# Reading a nanobody's interface with a bacterial acyltransferase

The target is an acyltransferase from the Terrabacteria group, and the sequence used here may be just one domain of the protein. The site is a surface of short strands and loops, together with the chain's C-terminal stretch. The binder is a nanobody of 122 residues, whose binding loops are CDR1, CDR2 and CDR3.

Target sequence: MDINDLLAHLNRGEAVEGGSELHRVMIDGLSGSITIGDGVLIGHNVVLATLNHDIDPRKRSTMHSAPIVIGKNVWIGAKATVVPNVTIGDGAVIAAGAVVTKDVPANVIVGGVPAKIIKKIETSQE

Starting nanobody: QVQLQESGGGSVQAGGSLKLSCAASGRTSGINAMGWFRQAPGQDREFVATILRGGGTVYADSVKGRFTISRDNAKNTGYLQMNSLKPEDTAVYYCAAAEEPQLDIEKWFAYWGQGTQVTVSS

Computed backbone of the complex, before any changes:
Amino acid sequence: MDINDLLAHLNRGEAVEGGSELHRVMIDGLSGSITIGDGVLIGHNVVLATLNHDIDPRKRSTMHSAPIVIGKNVWIGAKATVVPNVTIGDGAVIAAGAVVTKDVPANVIVGGVPAKIIKKIETSQE
Amino acid sequence: QVQLQESGGGSVQAGGSLKLSCAASGRTSGINAMGWFRQAPGQDREFVATILRGGGTVYADSVKGRFTISRDNAKNTGYLQMNSLKPEDTAVYYCAAAEEPQLDIEKWFAYWGQGTQVTVSS
Repeated sequence: MDINDLLAHLNRGEAVEGGSELHRVMIDGLSGSITIGDGVLIGHNVVLATLNHDIDPRKRSTMHSAPIVIGKNVWIGAKATVVPNVTIGDGAVIAAGAVVTKDVPANVIVGGVPAKIIKKIETSQE
Repeated sequence: QVQLQESGGGSVQAGGSLKLSCAASGRTSGINAMGWFRQAPGQDREFVATILRGGGTVYADSVKGRFTISRDNAKNTGYLQMNSLKPEDTAVYYCAAAEEPQLDIEKWFAYWGQGTQVTVSS
């Protein structure tokens, strides 16, 4: 899904194609791509940030962008934040309020600031 | 907002099996996980198992390999198949439903059934 399709769905508060449900998601940075797989649930006030600034205070006006990739059947709790250059694996659960600063493996539950693996999810056939 | 009704409890001898059911009604579209907890007399309520909307499961160590949680999304009904039952499994079993993941899995669950008694005699 490209960013224009995502923005159209978010403006209507509707599920995206493939059964994903997004609720009042803040997209920071149209400069990086955001990819969202099928069956994704994103809670209220989640921030997906693809843009950042240089760490050097003398270069603060310099911007850096990197993509976010969200796999299939990911569940992101309310007020979670995902920083640039993060891939979230299929079936992962992001606890509410978490700050995701690194890639998240498939089928794990992560939480906290910064987010860490709390538990593994066992997969079963549907 | 969401109501949960358990069924299938009862008495069995050790080594036996029971299947619990939990029917959800009301505004069920927001239920992203269904779970089972249990409470023995004089004990704190303890997590047993949960199943996510996508089919992933998490089990407490004490029941892993003996209990199987499942869900029929079309019927908004969850199930707990309990095999190889032990007297220690005697408890009131509560169905629960979650709308929001949190750090503590026990705090995911906002909606609770009234409980069904399971008694395992030696």

Every structure here, and every gain, loss or tie, is a computational estimate rather than a measurement. Residues are numbered sequentially along each chain, without an antibody numbering scheme. Each mutant carries an edit to the nanobody and is compared with the parent, meaning the best design so far.

## The surface around the target's W75

Does L52N make the nanobody a weaker binder? Yes, it is predicted to be much weaker. In the parent, L52 of CDR2 rests against the target's W75 and I121, whereas the mutant cannot be placed on the target with confidence. Asparagine is close to leucine in size, but its polar amide is probably a poor partner for these nonpolar neighbours.

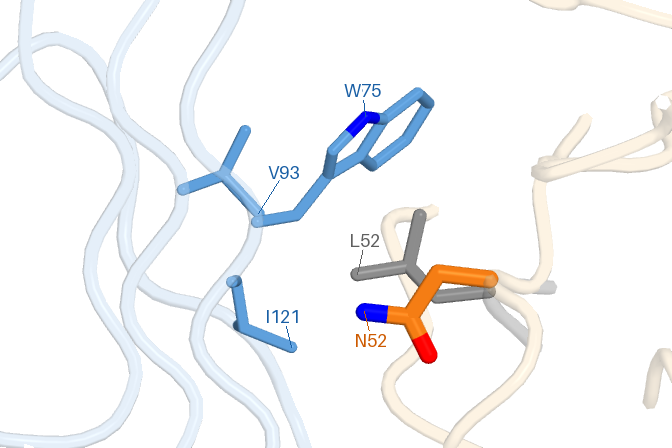
L52N is shown near the target's W75, V93 and I121, with the old side chain in gray, the new one in orange and target residues in blue. Dashes in these pictures mark polar contacts in a single prediction; the description keeps to bonds found in a majority of the models.

Does L52Y hurt or help binding? It hurts badly in the prediction. Again, leucine's fit against the target's W75 and I121 gives way to an uncertain binding position. Tyrosine offers plenty of nonpolar surface, so the two mutants together suggest that shape matters here as well as hydrophobicity. The parent keeps L52.

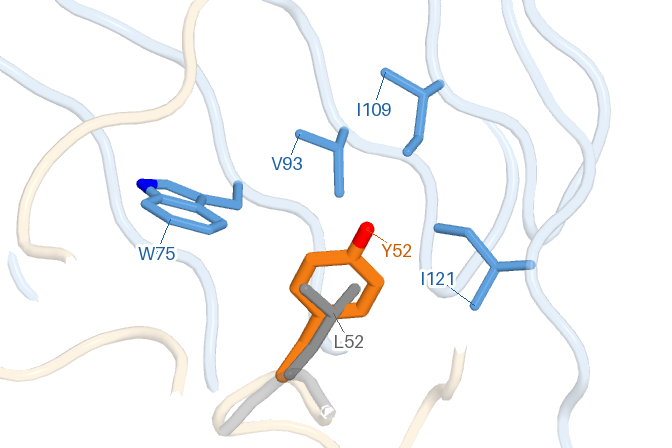
L52Y is shown near the target's W75, V93, I109 and I121.

Does W108Y reduce the predicted affinity? Yes, sharply. The parent's W108, in CDR3, covers a hydrophobic patch made of the target's W75, V93 and I109. The mutant has no reliable docked structure, so the reason is an inference: tyrosine's smaller ring and polar tip may not cover the patch as tryptophan does.

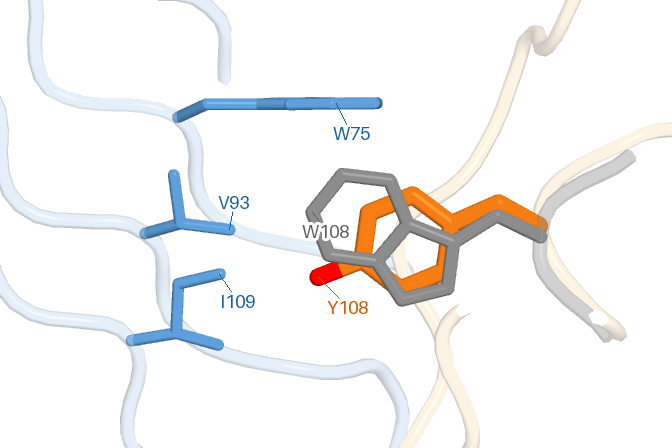
W108Y is shown with the target's W75, V93 and I109.

Would P101V be a gain or a loss? A predicted loss. P101 of CDR3 nestles against the target's W75, G77, V93 and A95, and its backbone hydrogen-bonds to that of the target's A96. With valine, the modelled placement becomes uncertain. Proline's ring restricts the backbone and may hold the loop in a shape that suits this surface. The starting design remains the parent.

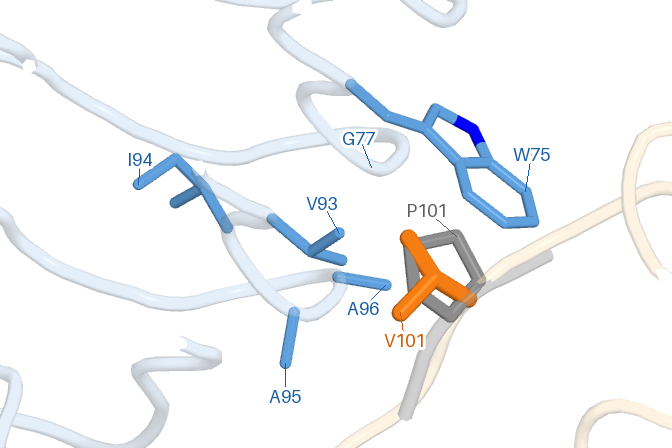
P101V is shown with the target's W75, G77, V93, I94, A95 and A96.

## CDR2 beside the target's E122

Is the Y59W mutant a weaker binder? No, it is predicted to be stronger. Both tyrosine and tryptophan at this CDR2 position only graze the target's E122, and the binder's L52 loses its contact with the target's W75. These contacts do not explain the gain. Y59W is carried forward in the new parent.

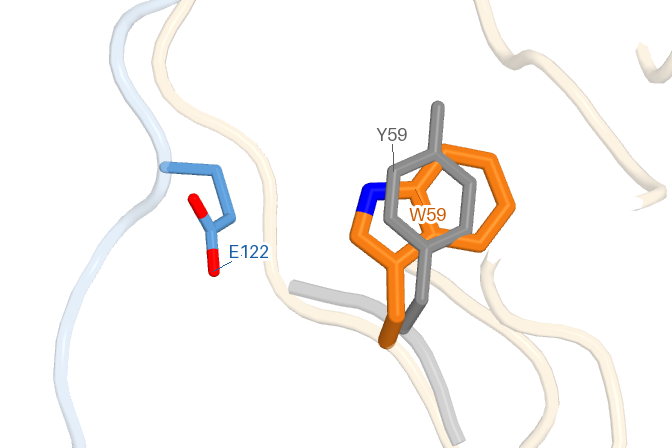
Y59W is shown beside the target's E122.

Does G55L help or hurt? Neither, as computed. Glycine at this CDR2 position has no lasting contact with the target, and leucine merely brushes the target's E122. A hydrophobic side chain probably earns little when it has almost nothing to lie against. The parent keeps G55.

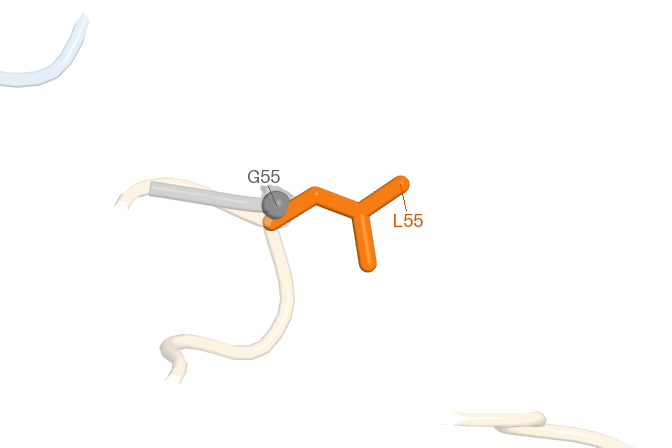
G55L is shown with no target residue close enough to be drawn.

## CDR3 along the target's A78 and A96

Does E100D lower the affinity? No, the predicted affinity stays about the same. E100 of CDR3 lies against the target's G77, A78 and A96 and hydrogen-bonds to the backbone of A78. The shorter aspartate gives up the packing but keeps the hydrogen bond, which suggests that the bond is the more valuable part. The edit is not adopted.

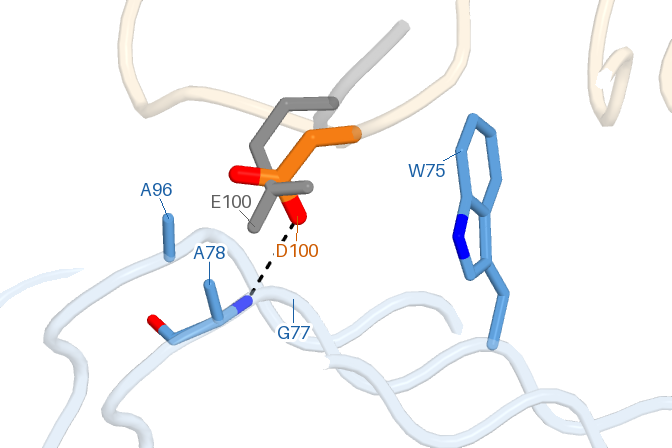
E100D is shown with the target's W75, G77, A78 and A96.

Would E100K be a gain or a loss for binding? The prediction is a loss. Lysine keeps neither glutamate's packing nor its hydrogen bond to the target's A78, and only skims the target's W75. A carboxylate can accept a hydrogen bond from a backbone NH, whereas lysine's charged amine cannot. That difference could explain why aspartate is tolerated and lysine is not.

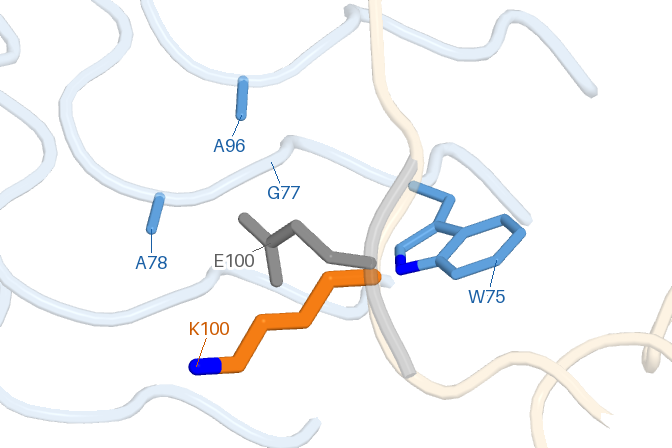
E100K is shown with the target's W75, G77, A78 and A96.

Does P101V weaken binding in the parent that now carries W59? Yes, and the predicted drop is large. This time the mutant can be placed: valine keeps proline's contacts with the target's W75, V93 and A95 and the backbone bond to A96, but misses G77. Next door, the binder's E100 loses its packing on the target's G77 and A78, along with its hydrogen bond to A78.

Added packing of the binder's L52 on the target's W75, and of W59 on E122, does not make up for this. Proline appears to position its neighbour as well as making contacts of its own, and it stays in the parent.

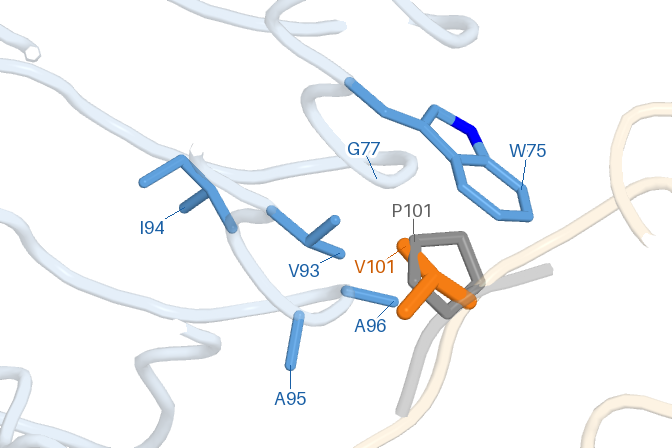
P101V, made in the Y59W parent, is shown with the target's W75, G77, V93, I94, A95 and A96.

## CDR2, from the target's tail to E21

Does T57L hurt or help? It helps, according to the prediction. T57 of CDR2 makes a backbone-to-backbone hydrogen bond with the target's E122. Leucine preserves that bond and adds packing against E122, S124 and Q125 in the target's tail. Even polar residues have carbon-rich stretches, and the longer nonpolar side chain plausibly reaches them better than threonine does. The parent becomes T57L+Y59W.

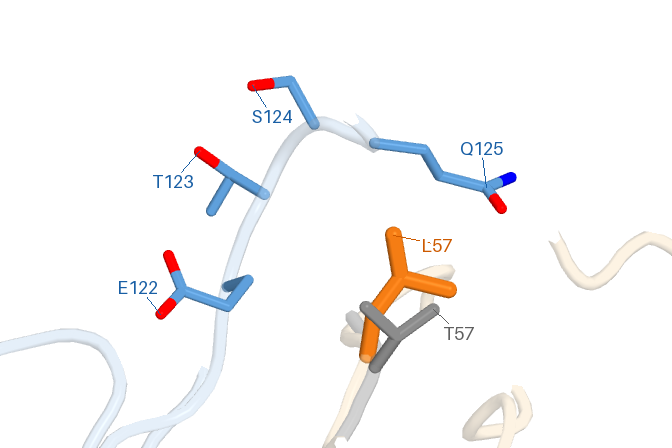
T57L is shown with the target's E122, T123, S124 and Q125.

Does L57R reduce the computed affinity? Yes, it does. Arginine retains the backbone bond to the target's E122 and the contact with Q125, but loses leucine's packing on E122 and S124. The binder's W59 also loses its packing on Q125. No salt bridge appears despite the nearby glutamate, so close nonpolar packing seems more useful here than an opposite charge. L57 stays.

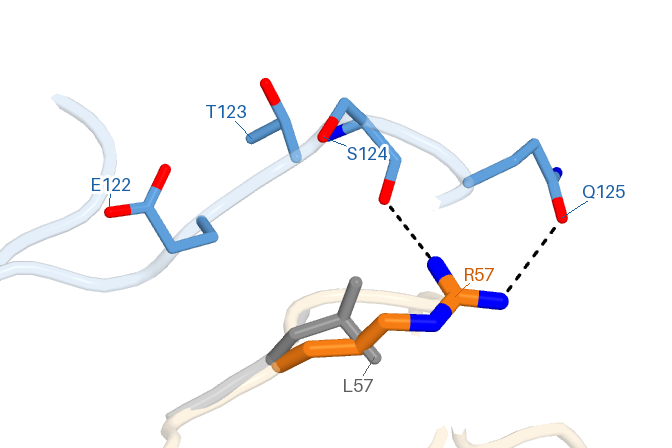
L57R is shown with the target's E122, T123, S124 and Q125.

Is W59S a gain or a loss? A loss, as modelled. In the present parent, W59 lies against the target's E122 and Q125, while serine makes no persistent contact. The target's Q125 also loses its packing with the binder's L57 and framework residue T68, and its hydrogen bond to the backbone of framework residue I69. The large ring may therefore help hold the tail where other binder residues can meet it.

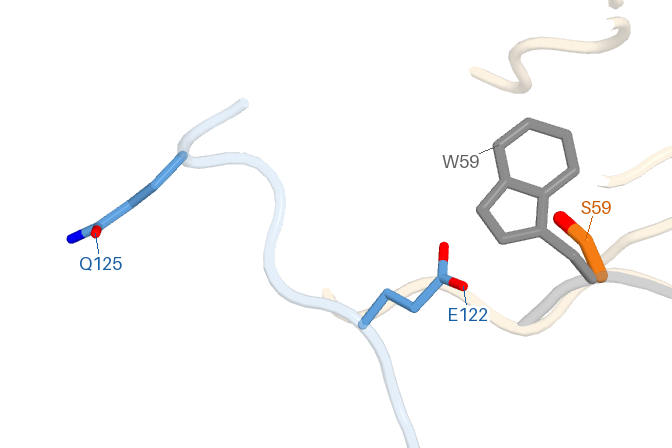
W59S is shown with the target's E122 and Q125.

Does R53K make for a weaker binder? No, the two are predicted to be roughly equivalent. R53 of CDR2 forms a salt bridge with the target's E21 and leans on its L41. Lysine keeps the salt bridge and lets go of L41, which suggests that the positive charge is the main contribution. The parent keeps arginine.

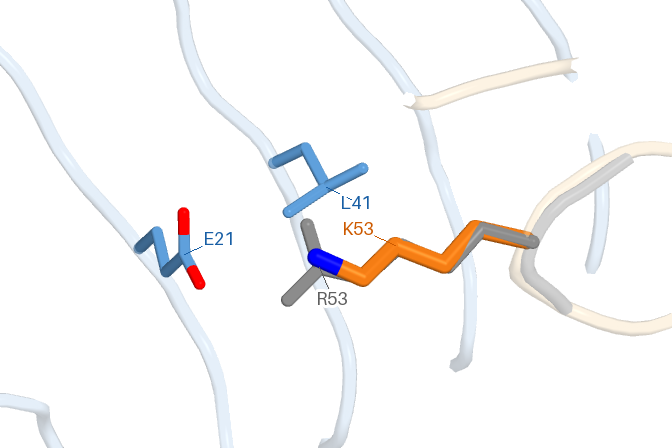
R53K is shown with the target's E21 and L41.

Would G55R help or hurt? It is predicted to hurt a great deal. G55 only grazes the target's E122 in this parent, and arginine finds no stable contact, so the contacts do not explain so large a drop. Leucine is tolerated here in an earlier parent, which argues against a strict need for glycine. Arginine's charge or length could be responsible.

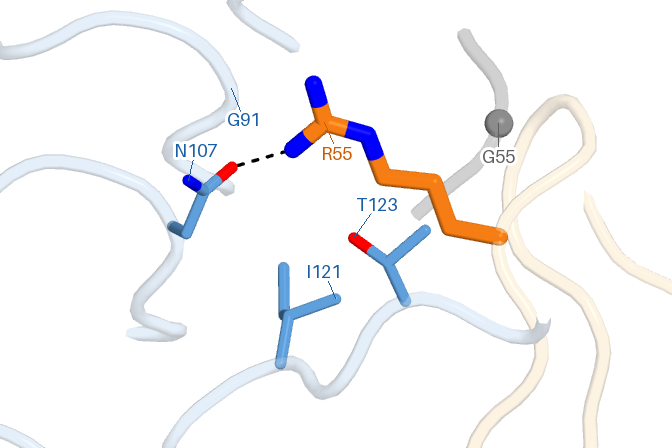
G55R is shown with the target's G91, N107, I121 and T123.

## CDR3 and CDR1 across the target's face

Does L103S reduce affinity? No, it leaves the predicted affinity about where it is. L103 of CDR3 sits against the target's G111 and I118, while serine makes only glancing contact with A95, G111, G112 and I118. Leucine's packing apparently adds little, a reminder that a visible hydrophobic contact need not be an important one. The parent is unchanged.

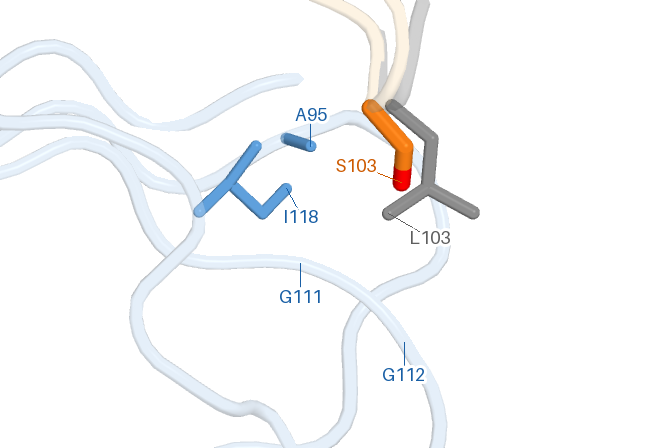
L103S is shown with the target's A95, G111, G112 and I118.

Would A98L be a gain or a loss? A large predicted loss. A98 of CDR3 only just reaches the target's W75, and with leucine there is no dependable placement of the binder. A light contact need not mean spare room: the larger side chain may crowd W75 or disturb the base of CDR3.

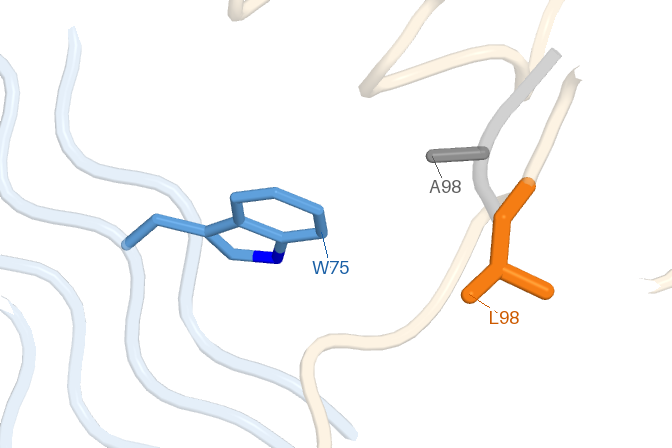
A98L is shown beside the target's W75.

Is the P101Y mutant a weaker binder? Yes, far weaker in the prediction. Proline's contacts with the target's W75, G77, V93 and A95 and its backbone bond to A96 give way to an uncertain complex. Like valine, tyrosine lacks the ring that constrains the backbone, and its bulk may be a further problem. P101 is retained.

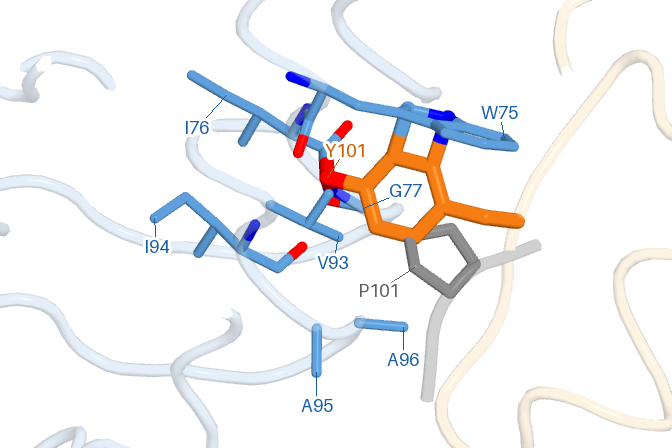
P101Y is shown with the target's W75, I76, G77, V93, I94, A95 and A96.

Does N32P hurt or help binding? It is predicted to help. Asparagine and proline at this CDR1 position both rest on the target's L41 and W75, so the new contacts lie elsewhere. The binder's L52 regains its packing on W75, and R53 adds hydrogen bonds to the backbone of the target's G19 and G39. Proline's nonpolar ring may suit L41 and W75 better, and a stiffer CDR1 may help seat the neighbouring CDR2. The edit is kept.

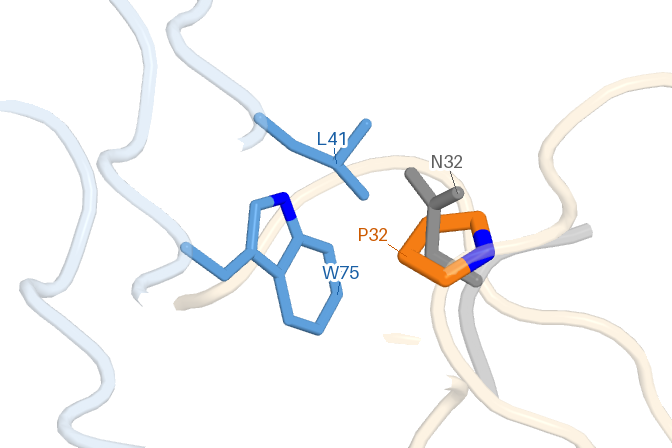
N32P is shown with the target's L41 and W75.

## The whole interface

The best design is N32P+T57L+Y59W, which is predicted to bind far better than the starting nanobody and has a confidently modelled interface.

Final nanobody: QVQLQESGGGSVQAGGSLKLSCAASGRTSGIPAMGWFRQAPGQDREFVATILRGGGLVWADSVKGRFTISRDNAKNTGYLQMNSLKPEDTAVYYCAAAEEPQLDIEKWFAYWGQGTQVTVSS

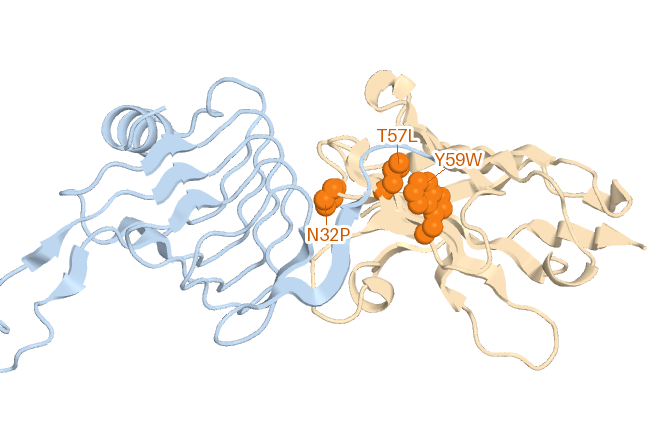
The whole final complex is shown with the target in pale blue, the binder in pale orange and the side chains that differ from the start as orange spheres.

The predictions favor a close nonpolar fit around the target's W75 and its neighbours L41, V93, I109 and I121. On the binder, that means leucine at 52, tryptophan at 108 and proline at both 32 and 101, with a small alanine at 98. Along the target's tail, they favor leucine at binder position 57 and tryptophan at 59, packed against E122 and Q125. The backbone bond from 57 to the target's E122 accompanies this packing, as does a salt bridge to E122 from the framework's K64, which no mutant tests.

The polar positions seem to allow more choice, provided the charge is kept. Glutamate or aspartate at binder position 100 can bond to the backbone of the target's A78, and arginine or lysine at 53 can pair with the target's E21. Position 103 accepts either leucine or serine.

The predictions argue against asparagine or tyrosine at binder position 52, valine or tyrosine at 101, a smaller side chain at 59 or 108, and added bulk at 98. They also disfavor arginine at 55 or 57 and lysine at 100, where the added positive charge finds no salt bridge with the target.